# Designing a minibinder against a PqqD family protein

An asparagine sits on a short turn between a strand and a helix at the centre of this site. The target is a PqqD family protein from a Deltaproteobacteria bacterium, possibly a single domain of it, and the binder was a 63-residue miniprotein.

Target sequence: MRKHKMAELGKIYRRNDNFVFRQIEGETILVPIRGNVGDLDCIYSLNPVGALVWEHLDGSQDLGAIKNRIAAEYDIADDKAETDLLLFIDEMKTIAAVMIPSL

Starting binder: MEVVNLTLKQLLRALRAVYKEPIGIYPVPYRAEKDGDIYIFYFKDLKGKIRFIRTKLDDSIFN

This is the structural model for those sequences.
């Protein structure tokens, strides 16, 4: 039984308001807006599937729902979509781009 | 080898050519250098460490 993976798919995240984003050449660019002057943050590019995920990190959808949307739109095997989505979320957490919604 | 000045749009095209993961987030390089058709891109990884990648690119991808 893959208890940890199923538990993670039930989680809900939202975009951190300290990141702004814009579309450039079909890419989504993330820019942190609260970096220190002497410790400038990097800017990041999301590929099209990453941008789709970003758009749906709205604090109301769990990761399972987002995974289903990826699999439906991008002809990606279900277990591959799960694995890649969870890795992507961990990367977003590493740069603090996503957060757990407050109640 | 020489420093090249690429626009943000050109850097994004280079990233697209190098990375083919289905779902991805990529630091945008802060410096690019060229030696013939070999490009060297410097970036901070997601943990803040400075990294580089060397890759062969056809200059036409930047047009």
């Amino acid at each position: 039984m893959r208890k940890h993976k199923m538990a993670e798919l039930g989680k809900i995240y939202r975009r951190n308001d300290n990141f702004v984003f814009r579309q450039i050449e079909g890419e989504t660019i993330l820019v942190p807006i609260r970096g220190n002057v002497g410790d400038l943050d990097c800017i990041y590019s999301l590929n099209p599937v990453g941008a789709l995920v970003w758009e749906h990190l709205d604090g109301s959808q769990d990761l399972g729902a987002i995974k289903n949307r990826i699999a439906a739109e991008y002809d990606i095997a279900d277990d591959k979509a799960e694995t890649d989505l969870l890795l992507f979320i961990d990367e977003m957490k590493t740069i603090a781009a996503v957060m757990i919604p407050s109640l | 080898m020489e420093v090249v000045n690429l626009t943000l749009k050109q850097l994004l095209r280079a990233l697209r050519a190098v990375y083919k993961e289905p779902i991805g987030i990529y630091p945008v390089p802060y410096r690019a250098e060229k030696d013939g058709d070999i490009y060297i891109f410097y970036f901070k990884d997601l943990k803040g460490k400075i990294r580089f990648i060397r890759t062969k690119l056809d200059d036409s991808i930047f047009n």

All structures here were modelled, so every effect on binding is a prediction rather than a measurement.

That asparagine, the target's N47, hydrogen-bonded to the backbone of a binder loop. Next to it, the binder's backbone paired with target I43 and S45, while its side chains met a largely hydrophobic surface around target Y44 and F88. The binder's first helix lay against target I24, E25, E27 and I29. Each trial mutated the best design so far and was compared with it; mutations always refer to the binder.

Trial 1. K9→T, L12→F and P27→L together made predicted affinity much lower. Binder K9 had rested on target I24 and E25, L12 on I24 and I29, and P27 on Y44. The mutant could not be placed reliably on the target, so its contacts were unknown and no single mutation could be blamed.

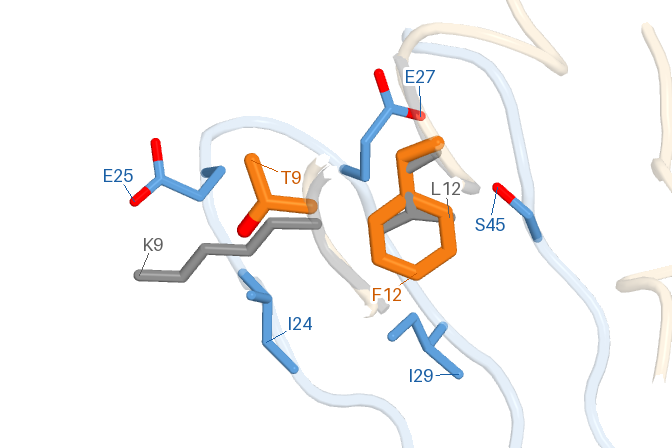
L12→F and K9→T near target I24, E25, E27 and I29, with old side chains gray, new ones orange and target residues blue. Throughout, dashed lines are the polar contacts of just the one model drawn; some don't hold up in repeat predictions, and the text doesn't count them.

Trial 2. The calculation strongly disfavored L12→M, V28→A and L46→Y. The original side chains were all aliphatic: L12 lay on target I24 and I29, V28 on I43 and Y44, and L46 on Y44, E91 and I95. Reshaping them together may have spoiled the fit, but again there was no dependable model to inspect.

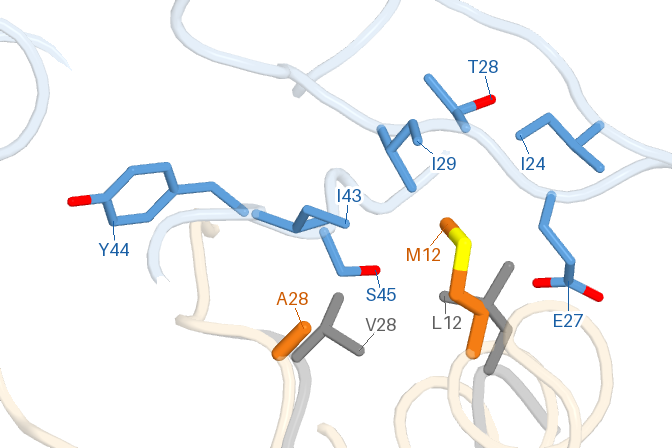
L12→M and V28→A with target I24, I29, I43 and Y44.

Trial 3. With I23→G, Y26→R and L46→E, predicted binding was reduced. Glycine gave up I23's packing against target V49, I70, D84, L85 and F88. Its backbone bonded to target N47, while those of binder P22 and G24 ceased to. R26 kept the backbone pairing with target S45, but E46 left the leucine's partners for T94. Lost hydrophobic contact was a plausible cause, and the starting design was retained.

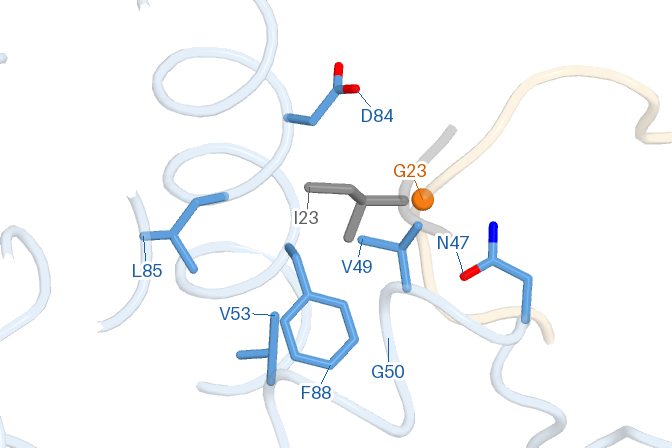
I23→G with target N47, V49, D84, L85 and F88.

Trial 4. L15→I raised predicted affinity. Both leucine and isoleucine only grazed target S45 from the binder's first helix, so the contacts did not explain the gain. I15 was carried forward.

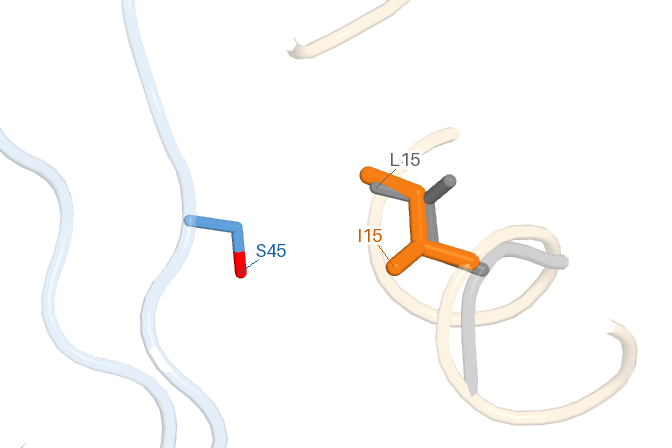
L15→I beside target S45.

Trial 5. The modelled interface improved with Y19→R, G24→Y and I25→M. Binder Y19 had lacked a lasting partner, whereas R19 formed a salt bridge with target E27 and leaned on N47. Y24 kept the backbone pairing with N47 and added packing against N47, V49, G50, D84 and F88. M25 retained the isoleucine's contacts with target Y44, L46, F88, E91 and M92 and also reached I95. The binder's loop bonded to N47 through I23 in place of E21 and P22. Any of the mutations might have helped, and all three were kept.

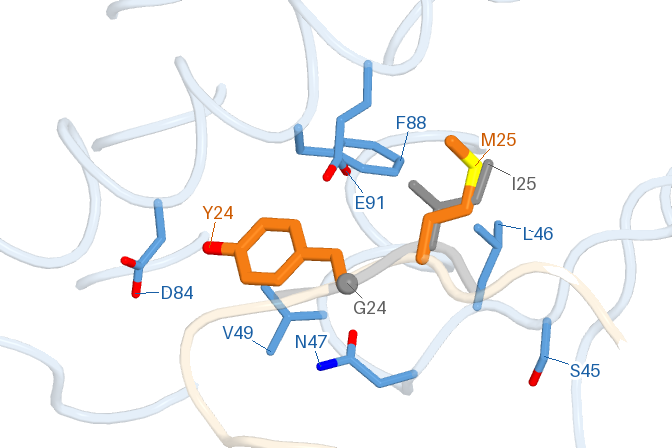
I25→M and G24→Y with target L46, N47, V49, D84, F88 and E91.

Trial 6. The reversal Y24→G was predicted to destabilize the complex greatly. Glycine still paired with the backbone of target N47, and binder E21 and P22 regained their bonds to that residue, but the ring's packing around target V49, G50 and F88 vanished. This isolated the tyrosine's value and suggested that covering this surface mattered more than the restored hydrogen bonds.

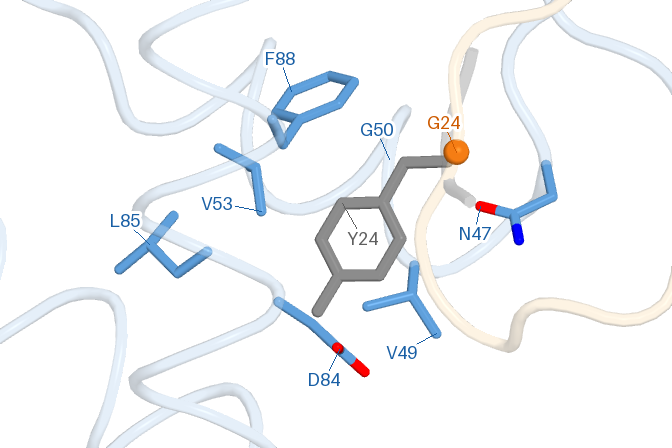
Y24→G with target N47, V49, G50, D84 and F88.

Trial 7. Predicted binding fell sharply with L8→V, E21→P and V28→I. The shorter V8 hardly reached target I24, and P21 lost the glutamate's faint contact with N47 and K80. I28 kept the valine's contacts with target I43 and Y44 and added I29. The losses and the added bulk could not be separated here.

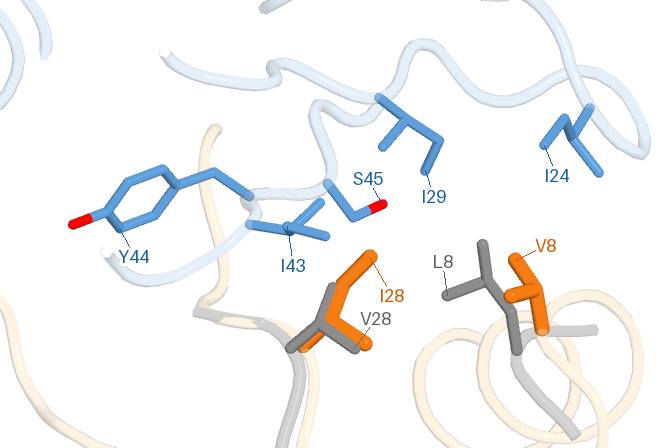
V28→I and L8→V with target I24, I29, I43 and Y44.

Trial 8. V28→I alone lowered predicted affinity, though less severely. The backbone bond to target I43 and the packing on I43 and Y44 persisted, leaving no evident reason for the decline. The milder outcome suggested that L8→V, E21→P or both had added to the previous loss.

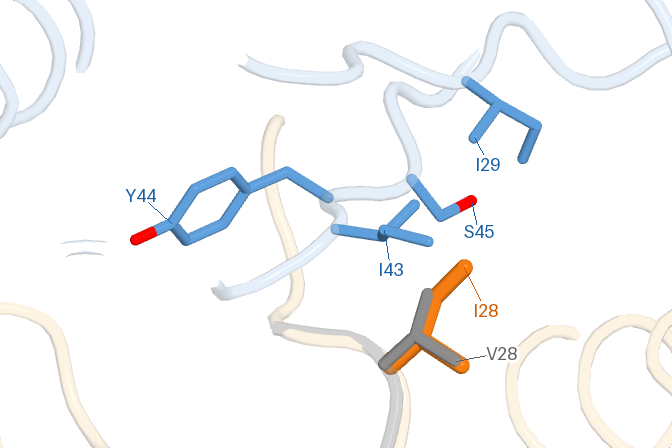
V28→I with target I29, I43, Y44 and S45.

Trial 9. R19→Q, Y24→L and Y26→K made the modelled interface deteriorate markedly. Neutral Q19 lost the salt bridge to target E27 and the contact with N47. L24 still covered target V49, G50, D84 and F88, but its side chain no longer lay against N47. K26 preserved the pairing with target S45, which uses only backbone atoms. New contacts with target D41 and S45 did not compensate.

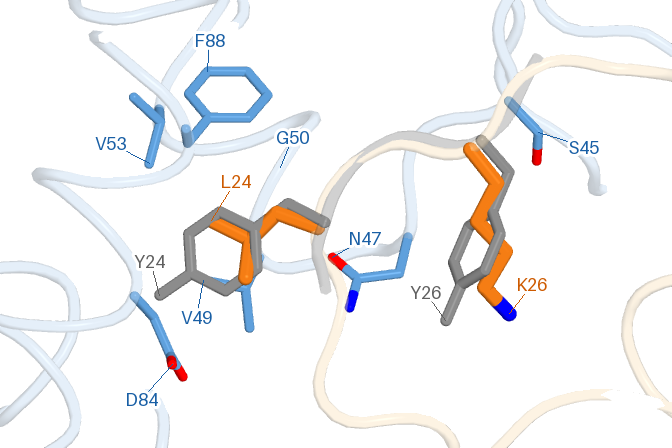
Y24→L and Y26→K with target S45, N47, V49, G50 and F88.

Trial 10. Predicted affinity was far lower with M25→S. From the binder's strand, methionine had reached across target Y44, L46, F88, E91, M92 and I95. Serine packed only against F88 and hydrogen-bonded to E91, and binder Y24 slipped off target N47. A small polar group was probably a poor exchange for filling this largely hydrophobic pocket.

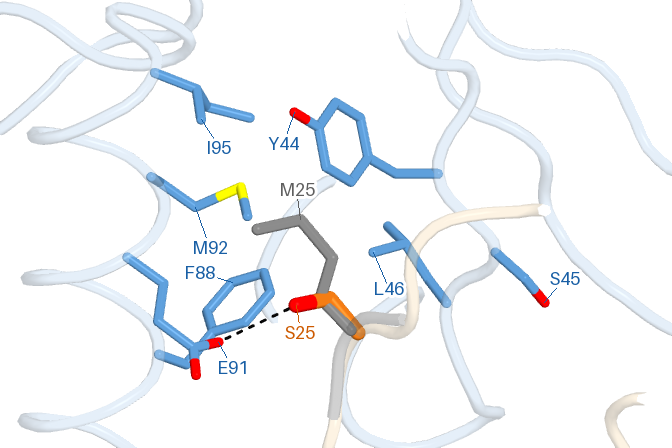
M25→S with target Y44, L46, F88, E91, M92 and I95.

Trial 11. K9→R, L12→F and Y24→L were heavily disfavored by the calculation. R9 left target I24 and merely brushed E25, F12 also lost I24, and L24 again lacked the packing on N47. Binder R13 lost its salt bridge to target E25, and R16 its bond to that residue's backbone. Both the helix and the loop had lost contacts, so the cause remained ambiguous.

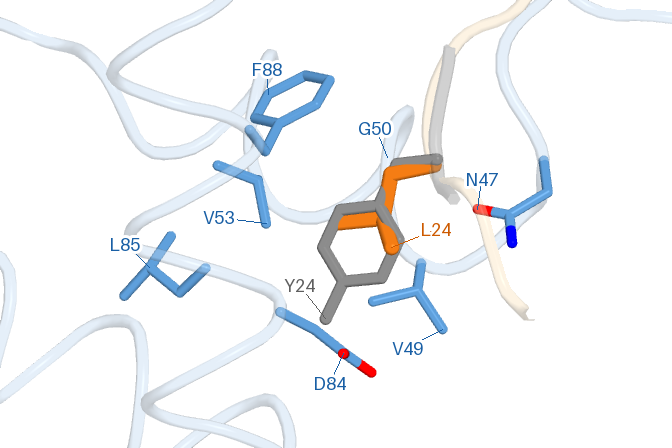
Y24→L with target N47, V49, G50, D84 and F88.

Trial 12. P22→K improved predicted binding. Proline had made glancing contact with target K80, D84 and L87, and lysine only skimmed K80 and D84. The neighbouring binder E21 regained its backbone bond to target N47, perhaps because removing the proline ring let the loop adjust. K22 joined the best design so far.

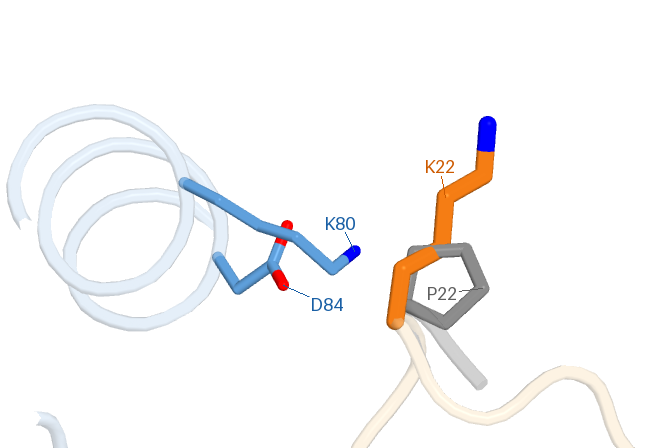
P22→K near target K80 and D84.

Trial 13. K44→R left predicted binding essentially unchanged. The binder's lysine had only fleeting contact with target D39 and C42, and arginine found no steady partner. Swapping one positive residue for another at the rim seemed to matter little, and K44 stayed.

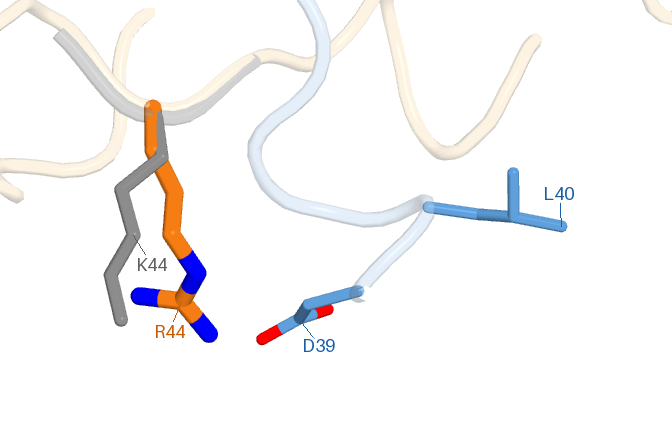
K44→R near target D39 and L40.

Trial 14. P27→Y was predicted to destabilize the complex substantially. Tyrosine packed on target Y44 as proline had, but binder L46 lost Y44, M25 lost M92 and Y24 lost N47. Despite new contacts with target V53 and D41, the larger ring appeared to have unsettled the surrounding packing.

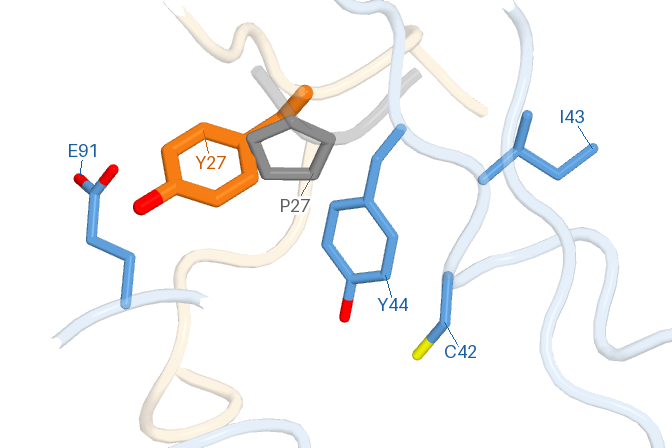
P27→Y with target C42, I43, Y44 and E91.

Trial 15. The calculation disfavored R13→H. Arginine had extended from the binder's helix to form a salt bridge with target E25. Histidine, shorter and mostly uncharged at neutral pH, made no lasting contact, which pointed to a need for reach and positive charge.

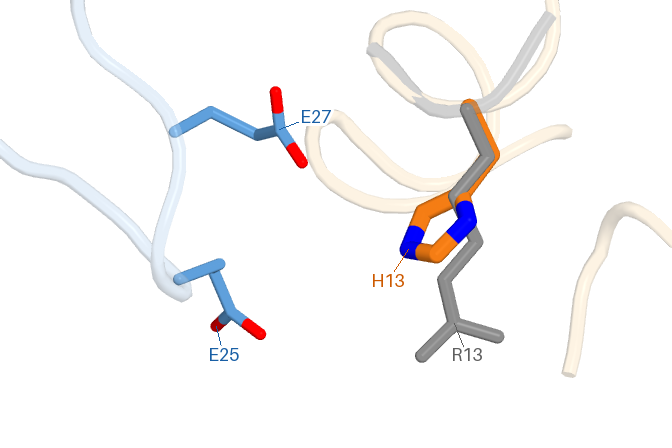
R13→H with target E25 and E27.

Trial 16. Combining K9→L, Y26→L and K44→E reduced predicted binding. L9 touched target E25 but not I24, L26 maintained the backbone pairing with S45, and E44 lost the lysine's marginal contacts. Binder R19 also traded its salt bridge with target E27 for hydrogen bonds to S45, and V28 came off Y44. These indirect changes may have counted as much as the direct ones.

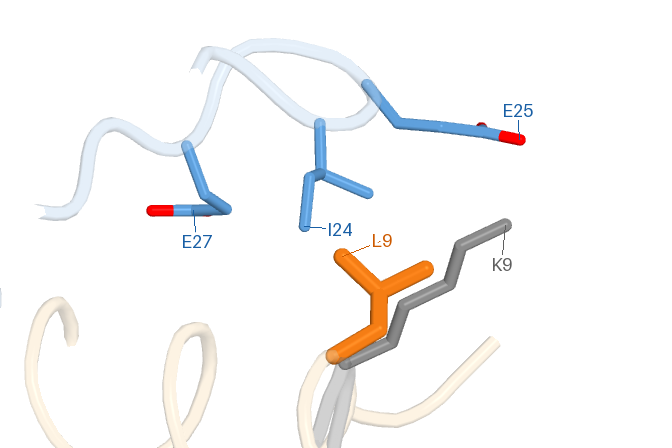
K9→L with target I24, E25 and E27.

Trial 17. On its own, L12→F lowered predicted affinity steeply. Phenylalanine kept the leucine's contacts with target I24 and I29 and added E25 and E27, yet the salt bridge from binder R13 to E25 broke, as in trial 11. The bulky ring may have disturbed the seating of the helix, and could have contributed in trials 1 and 11 too.

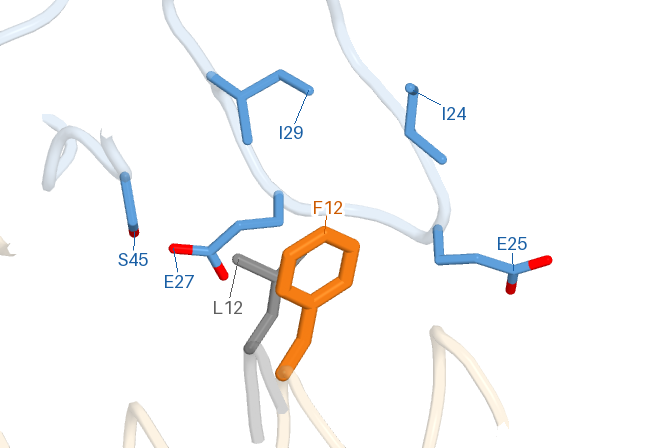
L12→F with target I24, E25, E27 and I29.

Trial 18. The modelled interface deteriorated badly with R16→H. Arginine had both bonded to the backbone of target E25 and formed a salt bridge with E27, whereas histidine offered only a hydrogen bond and packing to E27. Binder R13 and R19 lost their salt bridges too, suggesting that R16 helped organize the whole charged patch.

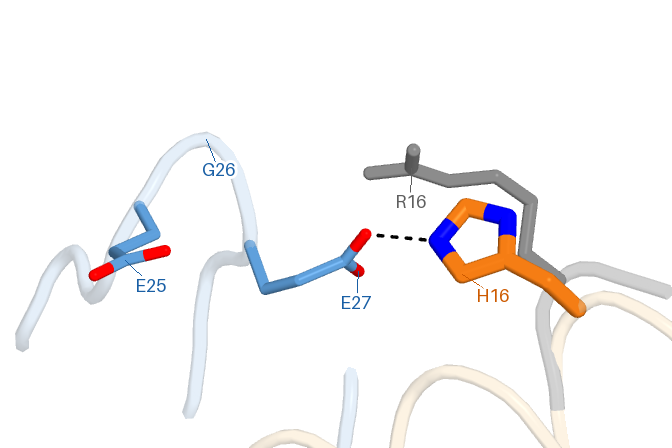
R16→H with target E25, G26 and E27.

Trial 19. M25→F greatly reduced predicted binding. The ring touched the same target residues as methionine, but binder L46 lost target Y44 and I95, and binder K22 came close to the like-charged target K80. Taken with the serine result, this suggested a pocket that needed filling but poorly accommodated a rigid ring.

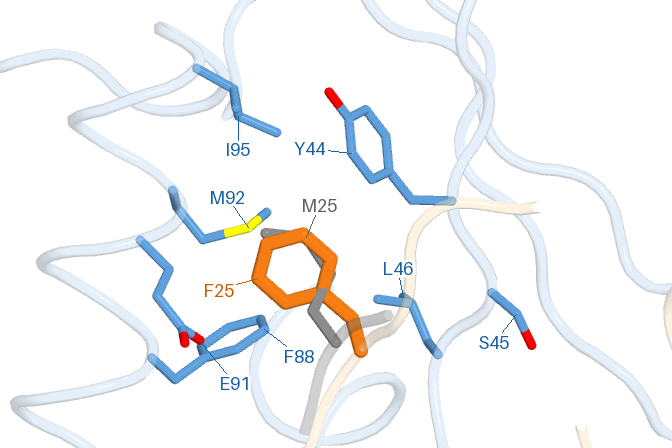
M25→F with target Y44, L46, F88, E91, M92 and I95.

The best design overall came from trial 12 and carried L15→I, Y19→R, P22→K, G24→Y and I25→M. Its predicted binding was much improved over the start, and its interface was modelled with confidence.

Final binder: MEVVNLTLKQLLRAIRAVRKEKIYMYPVPYRAEKDGDIYIFYFKDLKGKIRFIRTKLDDSIFN

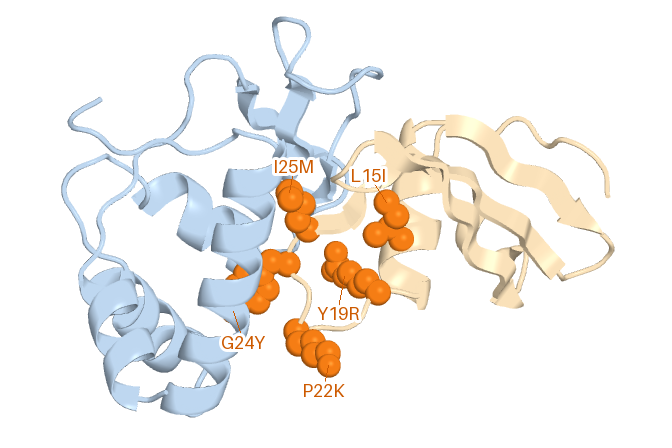
The final complex, with the target pale blue, the binder pale orange and side chains that differ from the start as orange spheres.

The predictions favor a binder that pairs its backbone at positions 24, 26 and 28 with target N47, S45 and I43, and fills the hydrophobic surface alongside. Binder position 24 did best with tyrosine, spanning target N47, V49, G50 and F88. Position 25 suited an aliphatic chain such as methionine, in the pocket between target Y44 and F88. Compact P27 and V28, together with L46, covered target Y44.

On the binder's helix, the models favor leucine at 12 against target I24 and I29, and arginines at 13 and 16 facing E25 and E27. R19 added to that charged patch, though it was never tested alone. I15 and K22 were also favored, for less clear reasons.

The calculations argue against stripping the side chains at binder positions 24 and 25, replacing the helix arginines with histidine, putting aromatic rings at 12, 25 or 27, and enlarging V28 to isoleucine. The rings made contacts of their own but cost their neighbours some, so each mutation is best judged across the whole modelled interface.